# Minibinder variants against a bacterial antibiotic biosynthesis monooxygenase

Target, antibiotic biosynthesis monooxygenase: MPDATASKPRTASLSAGSPATPEASPLILETAILNVILGAEAEFEAAMTAARPLVAATPGFLWIEVRPCIETPGRYLLLVAWQSLEDHTIGFRQSDRYEPWRQALHHFYEPFPLVEHYGDSLFAPSKPGRSPRL

Starting binder: HIPTLGELSAAERERMQRNLRAIQSNLAQAQAKLARSQAALAADPGGGDAKYLRLLIADYKQRIDELREEIAKFD

Predicted starting complex, target first:
Amino acid sequence: MPDATASKPRTASLSAGSPATPEASPLILETAILNVILGAEAEFEAAMTAARPLVAATPGFLWIEVRPCIETPGRYLLLVAWQSLEDHTIGFRQSDRYEPWRQALHHFYEPFPLVEHYGDSLFAPSKPGRSPRL
Amino acid sequence: HIPTLGELSAAERERMQRNLRAIQSNLAQAQAKLARSQAALAADPGGGDAKYLRLLIADYKQRIDELREEIAKFD
Repeated sequence: MPDATASKPRTASLSAGSPATPEASPLILETAILNVILGAEAEFEAAMTAARPLVAATPGFLWIEVRPCIETPGRYLLLVAWQSLEDHTIGFRQSDRYEPWRQALHHFYEPFPLVEHYGDSLFAPSKPGRSPRL
Repeated sequence: HIPTLGELSAAERERMQRNLRAIQSNLAQAQAKLARSQAALAADPGGGDAKYLRLLIADYKQRIDELREEIAKFD
């Protein structure tokens, strides 16, 4: 039976329109080193928690992590994963959600940070890794 | 409302000056990245990276404006 009825996938299929779309789309990783004014760490952490919905509501947002630096009190690593660069640079940073985010968090930083974006890992994902730090 | 440098202790003035120099360093780095992205786009405007370069150029211009606003608070 060479062909026959369309072996149509279920309606919950994610077969998007792009030909040859990879099963896991590459993500863009936004990064920053946040140096928070010493003594304001608890207030910053509460403010970051409260502000998270602003960035998370953006189409194309995937996840956010804010991790305290073990060696340096008051320093945090910000990681935000996006489906595309423009989801961050246009979708979030030019949205009505950005200014409240900036006002909630900006005054904690000394200095105001640089942000960089990173493409795919050199190690193509074959399985999600779980890597607790030791 | 931030006090002027003349209203701060010597230690606080030194901290504010270190902060200002760090922001100025970040501005210089953002300006260098902008210039590199502009040069790369000009060298190959139809290249495979052109879309990302245009997005980065626009984003760095906005970040440069933000860094300049931060610096202006020290006047």

All structures and binding outcomes described here are computed predictions, not measurements.

1. The first variant carries D59H in helix 2 of the binder, where Asp59 rests against the target's Thr89 and forms a salt bridge with its Arg93. Predicted affinity falls sharply, and the starting design remains the current lead. The variant has no reliable bound structure. Histidine lacks the negative charge that complements arginine, so the starting interface may depend on this salt bridge as an anchor.

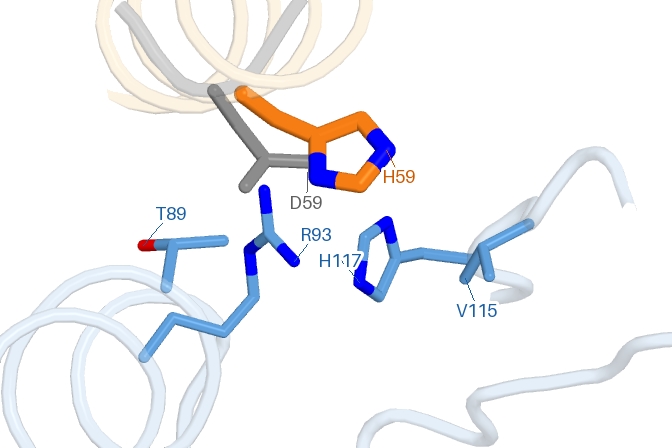
D59H overlaid on the earlier pose, with the old side chain in gray, the new one in orange, and target residues Thr89, Arg93, Val115 and His117 in blue. Throughout, dashed lines are the polar contacts of just the one model drawn; the discussion ignores those that don't recur across predictions.

2. D59N replaces the same aspartate, the partner of target Thr89 and Arg93, with its amide counterpart. The variant underperforms badly in silico and cannot be placed on the target with confidence. Asparagine keeps nearly the same shape, which points to charge as the important property in this background.

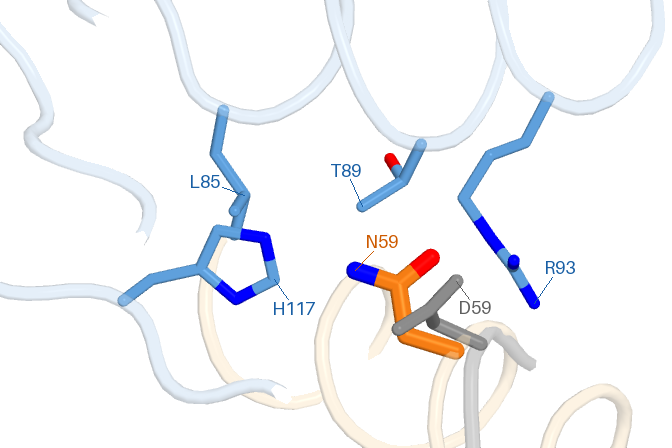
D59N overlaid on the earlier pose, near target Leu85, Thr89, Arg93 and His117.

3. E70S lies toward the end of helix 2, where binder Glu70 hydrogen-bonds to target His106 and touches both that residue and Phe112. The mutation is predicted to diminish binding and is set aside. Ser70 retains only the Phe112 contact, probably because it is too short to span the same surface.

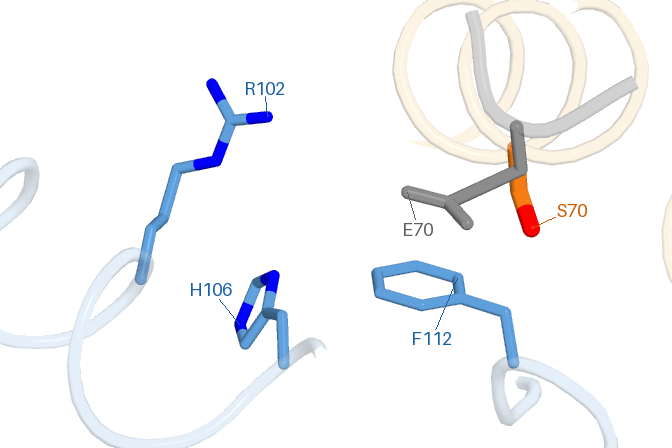
E70S beside target Arg102, His106 and Phe112.

4. E70P puts proline in place of the same glutamate, next to target His106 and Phe112. The modelled interface deteriorates. Pro70 only grazes Phe112 and makes no contact with His106. Proline also lacks the backbone NH that helical hydrogen bonding requires, so local distortion may add to the loss.

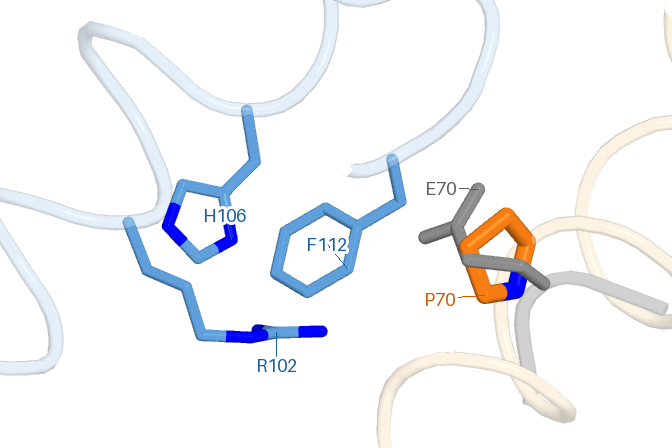
E70P beside target Arg102, His106 and Phe112.

5. E14L+N19R changes two residues in helix 1. Binder Glu14 has no lasting contact with the target, while Asn19 lies against target Glu110. Predicted affinity falls steeply, and no dependable bound arrangement emerges. Arginine might be expected to pair with the nearby glutamate, but opposite charges also need suitable geometry. Either mutation, or both, could be responsible.

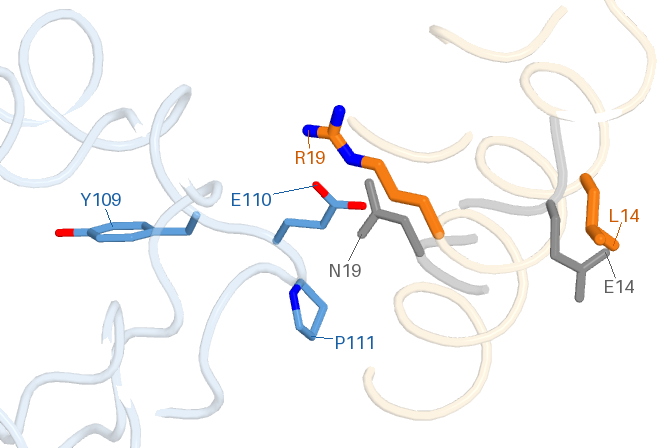
E14L+N19R with target Tyr109, Glu110 and Pro111.

6. N26R+Q62F alters both helices. Binder Asn26 hydrogen-bonds to the backbone of target Phe112 and touches Leu114, while binder Gln62 leans on target Arg93. The pair underperforms in silico and is not kept. Arg26 preserves the backbone bond and contacts target Pro113 and Leu114, and Phe62 meets target Arg93 and Tyr98. However, binder Ile23 and Gln29 lose their packing on target Pro111 and Leu114, and binder Glu66 loses its salt bridge to Arg93. These losses may outweigh the local gains.

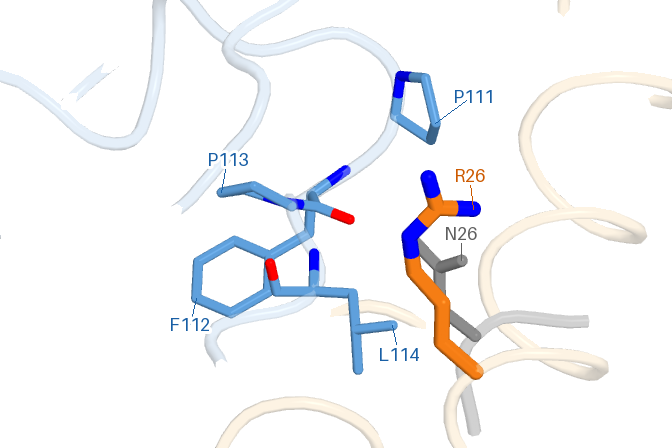
N26R against target Pro111, Phe112, Pro113 and Leu114.

7. L56Y enlarges a helix 2 leucine that touches target Leu85. Predicted affinity falls. Tyr56 still meets Leu85, and binder Tyr60 even gains a hydrogen bond to the backbone of target Val115, so the contacts do not explain the decline.

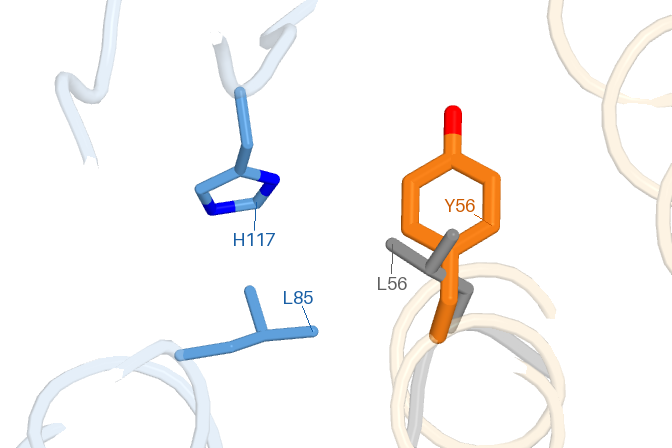
L56Y with target Leu85 and His117.

8. N26M exchanges the binder asparagine that bonds to the target's Phe112 backbone and sits against Leu114. This is predicted to diminish binding greatly, leaving no trustworthy model of the complex. A methionine side chain cannot donate a hydrogen bond, and a likely cost is that the target's backbone loses a well-placed polar partner.

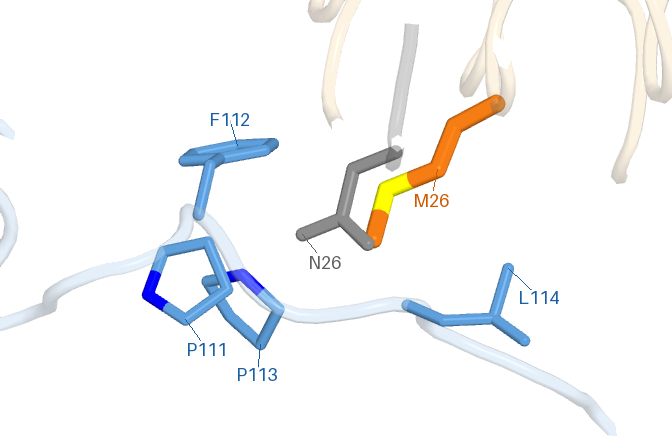
N26M against target Pro111, Phe112, Pro113 and Leu114.

9. Q62F now appears alone, replacing the helix 2 glutamine that rests on target Arg93. Predicted affinity rises, and this variant becomes the current lead. Phe62 contacts both Arg93 and target Tyr98, although binder Arg63 stops packing against Arg93 and binder Glu66 gives up its salt bridge there. The ring probably compensates by offering a broad face to the arginine and tyrosine. By comparison, N26R looks like the liability in variant 6.

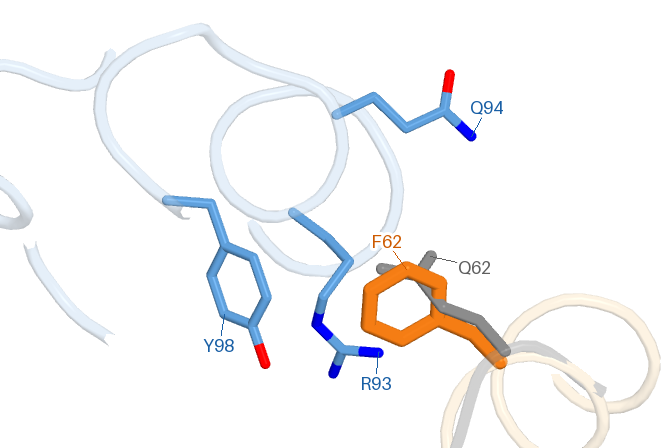
Q62F among target Arg93, Gln94 and Tyr98.

10. E70Y replaces binder Glu70, which in the current lead touches only target Phe112. The modelled interface deteriorates, so glutamate stays. Tyr70 reaches target His106 as well as Phe112, and binder Arg63 regains its packing on target Arg93, which leaves the result unexplained by contacts. Serine, proline and tyrosine all remove a negative charge, so that charge may be useful here.

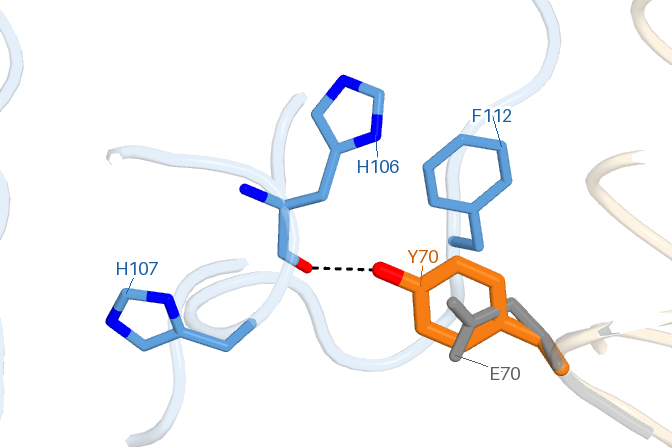
E70Y beside target His106, His107 and Phe112.

11. Q29Y+D59H changes binder Gln29, which lies on target Leu114, and binder Asp59, which touches target Thr89 and pairs with Arg93. The variant outperforms the current lead in silico and takes its place. Tyr29 keeps the Leu114 contact and hydrogen-bonds to target Glu116, which loses its salt bridge with binder Lys33. His59 nestles against target Thr89, Val115 and His117, hydrogen-bonding to Arg93 and the Val115 backbone. Binder Arg63 gains packing on target Arg93 and Phe112 and a bond to the Pro113 backbone. The contrast with variant 1 suggests that histidine needs support from Phe62, Tyr29 or both, though the gain cannot be divided between the two new mutations.

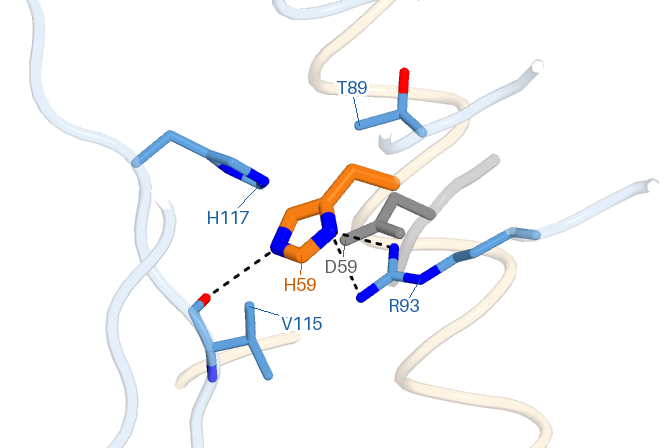
D59H among target Thr89, Arg93, Val115 and His117.

12. F62Q restores glutamine where binder Phe62 contacts target Arg93 and Tyr98. Predicted affinity falls drastically, and Phe62 is retained. No convincing complex is obtained, so Tyr29 alone does not appear to rescue His59. With the Asp59 salt bridge gone, the aromatic ring is probably what secures this part of the interface.

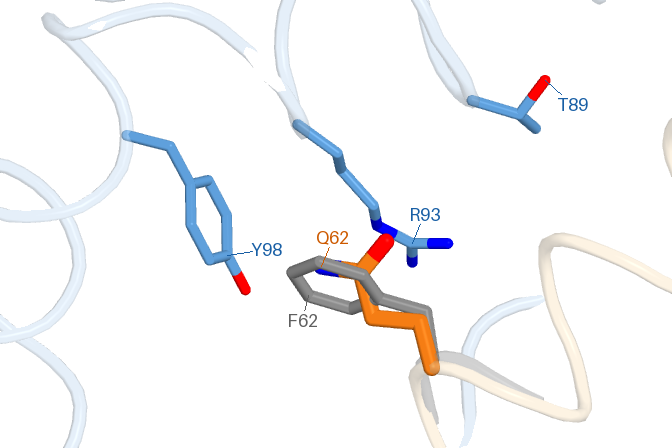
F62Q overlaid on the earlier pose, near target Thr89, Arg93 and Tyr98.

13. L67F substitutes an aromatic ring for a helix 2 leucine that touches target Phe112. The modelled interface improves, and the mutation joins Q29Y+D59H+Q62F in the current lead. Phe67 extends across target Phe112, Pro113 and Leu114. Its larger, flatter side chain seems to cover this nonpolar stretch of loop more fully than leucine does.

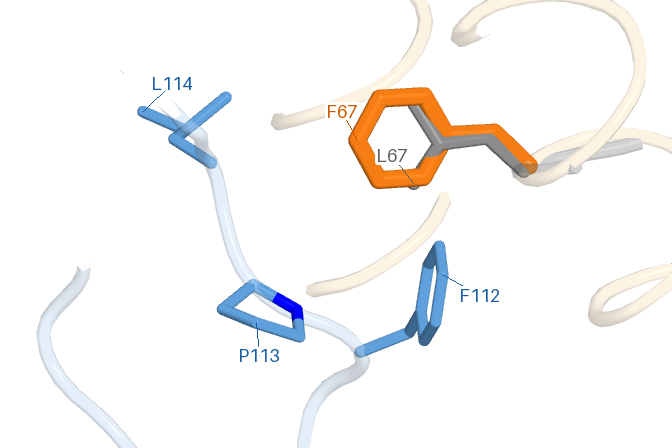
L67F against target Phe112, Pro113 and Leu114.

14. A22W+F67M changes binder Ala22, which sits against target Pro111, and binder Phe67, which spans target Phe112 to Leu114. The variant underperforms by a wide margin in silico. Met67 reaches only Phe112. Trp22 stays on Pro111 and bonds to the Phe112 backbone, while binder Asn26 loses its own bond there and its Leu114 contact. Binder Ile23 shifts from Pro111 to Phe112, and Asn19 gains contacts with target Glu110 and Pro111. Crowding by tryptophan and thinner coverage by methionine could both contribute.

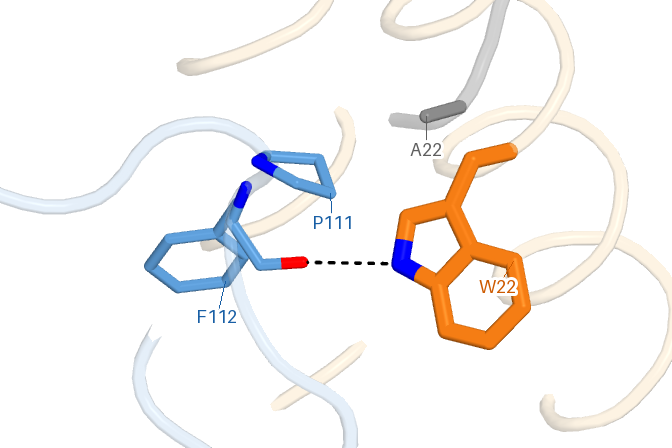
A22W with target Pro111 and Phe112.

15. R63S+D65E modifies helix 2. Binder Arg63 touches target Arg93, Phe112 and Val115 and bonds to the Pro113 backbone, whereas binder Asp65 has no persistent target contact. Predicted affinity is essentially unchanged, and the current lead stands. Ser63 just brushes Arg93, and Glu65 remains unengaged. Binder Tyr29 gains packing on target Glu116, and binder Tyr60 a hydrogen bond to it. These additions, with relief of the repulsion between two arginines, may offset the lost contacts.

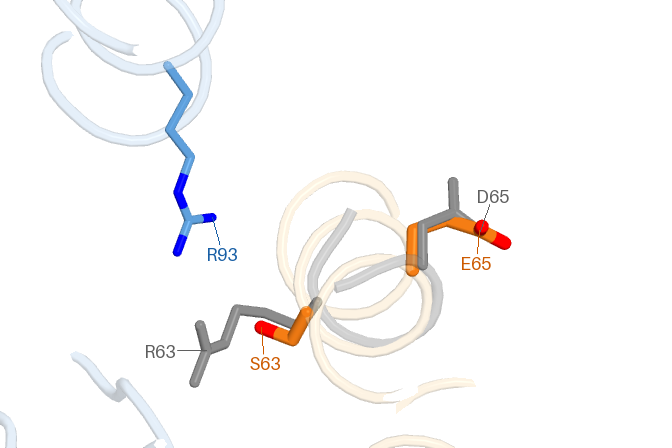
R63S+D65E near target Arg93, with the earlier binder overlaid on the new pose.

16. N26F+F67W replaces binder Asn26, the partner of the target's Phe112 backbone, and binder Phe67, which covers Phe112, Pro113 and Leu114. The combination is predicted to diminish binding severely, and its position on the target is uncertain. Phenylalanine cannot supply the asparagine's hydrogen bond, and two enlarged side chains may overfill the space beside one loop. Their separate effects are unknown.

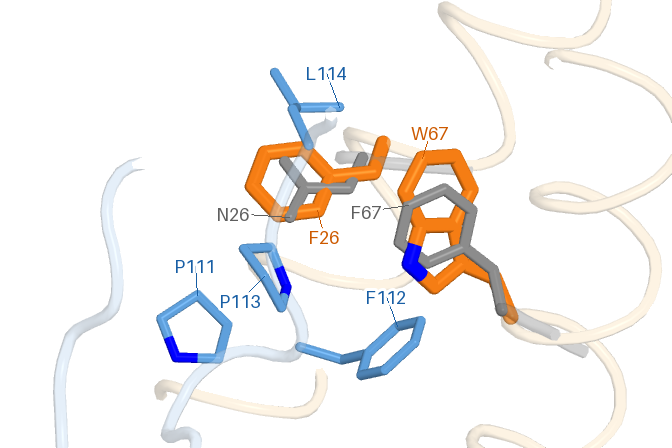
N26F+F67W overlaid on the earlier pose, beside target Pro111, Phe112, Pro113 and Leu114.

17. R15K+F67W pairs the same replacement of binder Phe67, on the target's Phe112 loop, with a change at binder Arg15, which both packs and forms a salt bridge with target Glu110. The modelled interface deteriorates greatly, and neither mutation is kept. Lys15 holds the salt bridge but not the packing, while Trp67 touches Phe112 and Leu114 but misses Pro113. Binder Asn26 parts from Leu114, and binder Asn19 picks up target Pro111. Tryptophan may be too bulky here, although it is never tested alone.

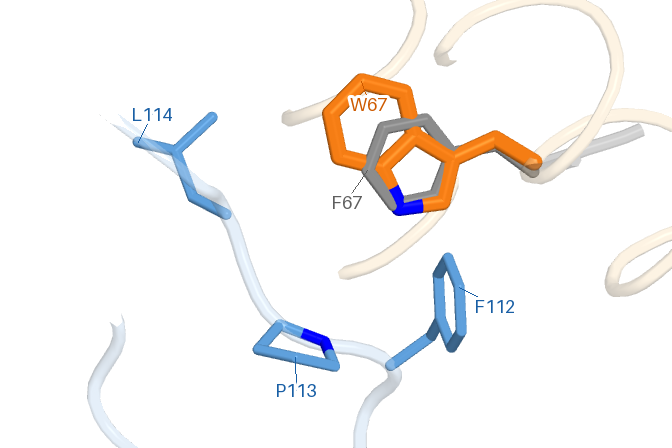
F67W against target Phe112, Pro113 and Leu114.

18. Y52F removes the hydroxyl from a helix 2 tyrosine that rests on target Leu85. The variant performs about as well as the current lead in silico, and Tyr52 stays. Phe52 makes the same contact, suggesting that the hydroxyl contributes little.

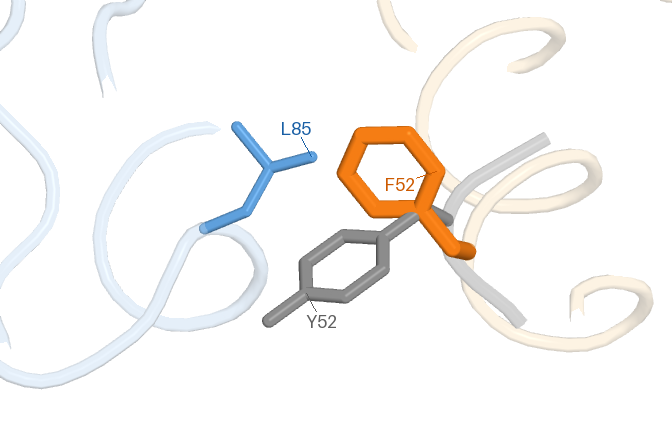
Y52F beside target Leu85.

The best design overall is variant 13, which carries Q29Y+D59H+Q62F+L67F. It is predicted to bind far better than the starting design, and its interface is modelled with confidence.

Final binder: HIPTLGELSAAERERMQRNLRAIQSNLAYAQAKLARSQAALAADPGGGDAKYLRLLIAHYKFRIDEFREEIAKFD

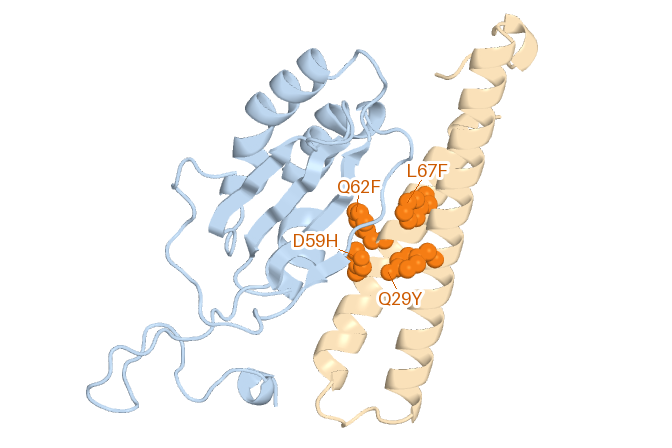
The final complex, with the target in pale blue, the binder in pale orange, and the side chains that differ from the start as orange spheres.

The predictions favor a binder that combines aromatic packing with hydrogen bonds to the target's exposed loop backbone. The clearest preferences are for phenylalanine at binder position 62, against target Arg93 and Tyr98, and at position 67, across target Phe112, Pro113 and Leu114. Binder position 26 does best with the compact, polar asparagine, bonded to the Phe112 backbone. Binder Tyr29 and His59 are favored as a pair, reaching the target from Leu114 to His117, provided Phe62 is present. Without that ring, position 59 appears to need aspartate opposite Arg93.

Around this core, the predictions support keeping binder Glu70 beside target Phe112 and binder Leu56 rather than tyrosine. The best design also retains salt bridges from binder Arg15 and Glu69 to target Glu110 and Arg102, though neither is tested in isolation. Binder position 52 accepts tyrosine or phenylalanine, and positions 63 and 65 tolerate a joint change.

The predictions argue against methionine or arginine at binder position 26, and against serine, proline or tyrosine at 70. Tryptophan at 22 or 67, phenylalanine at 26 and the E14L+N19R pair are also disfavored, on the weaker evidence of combined mutations.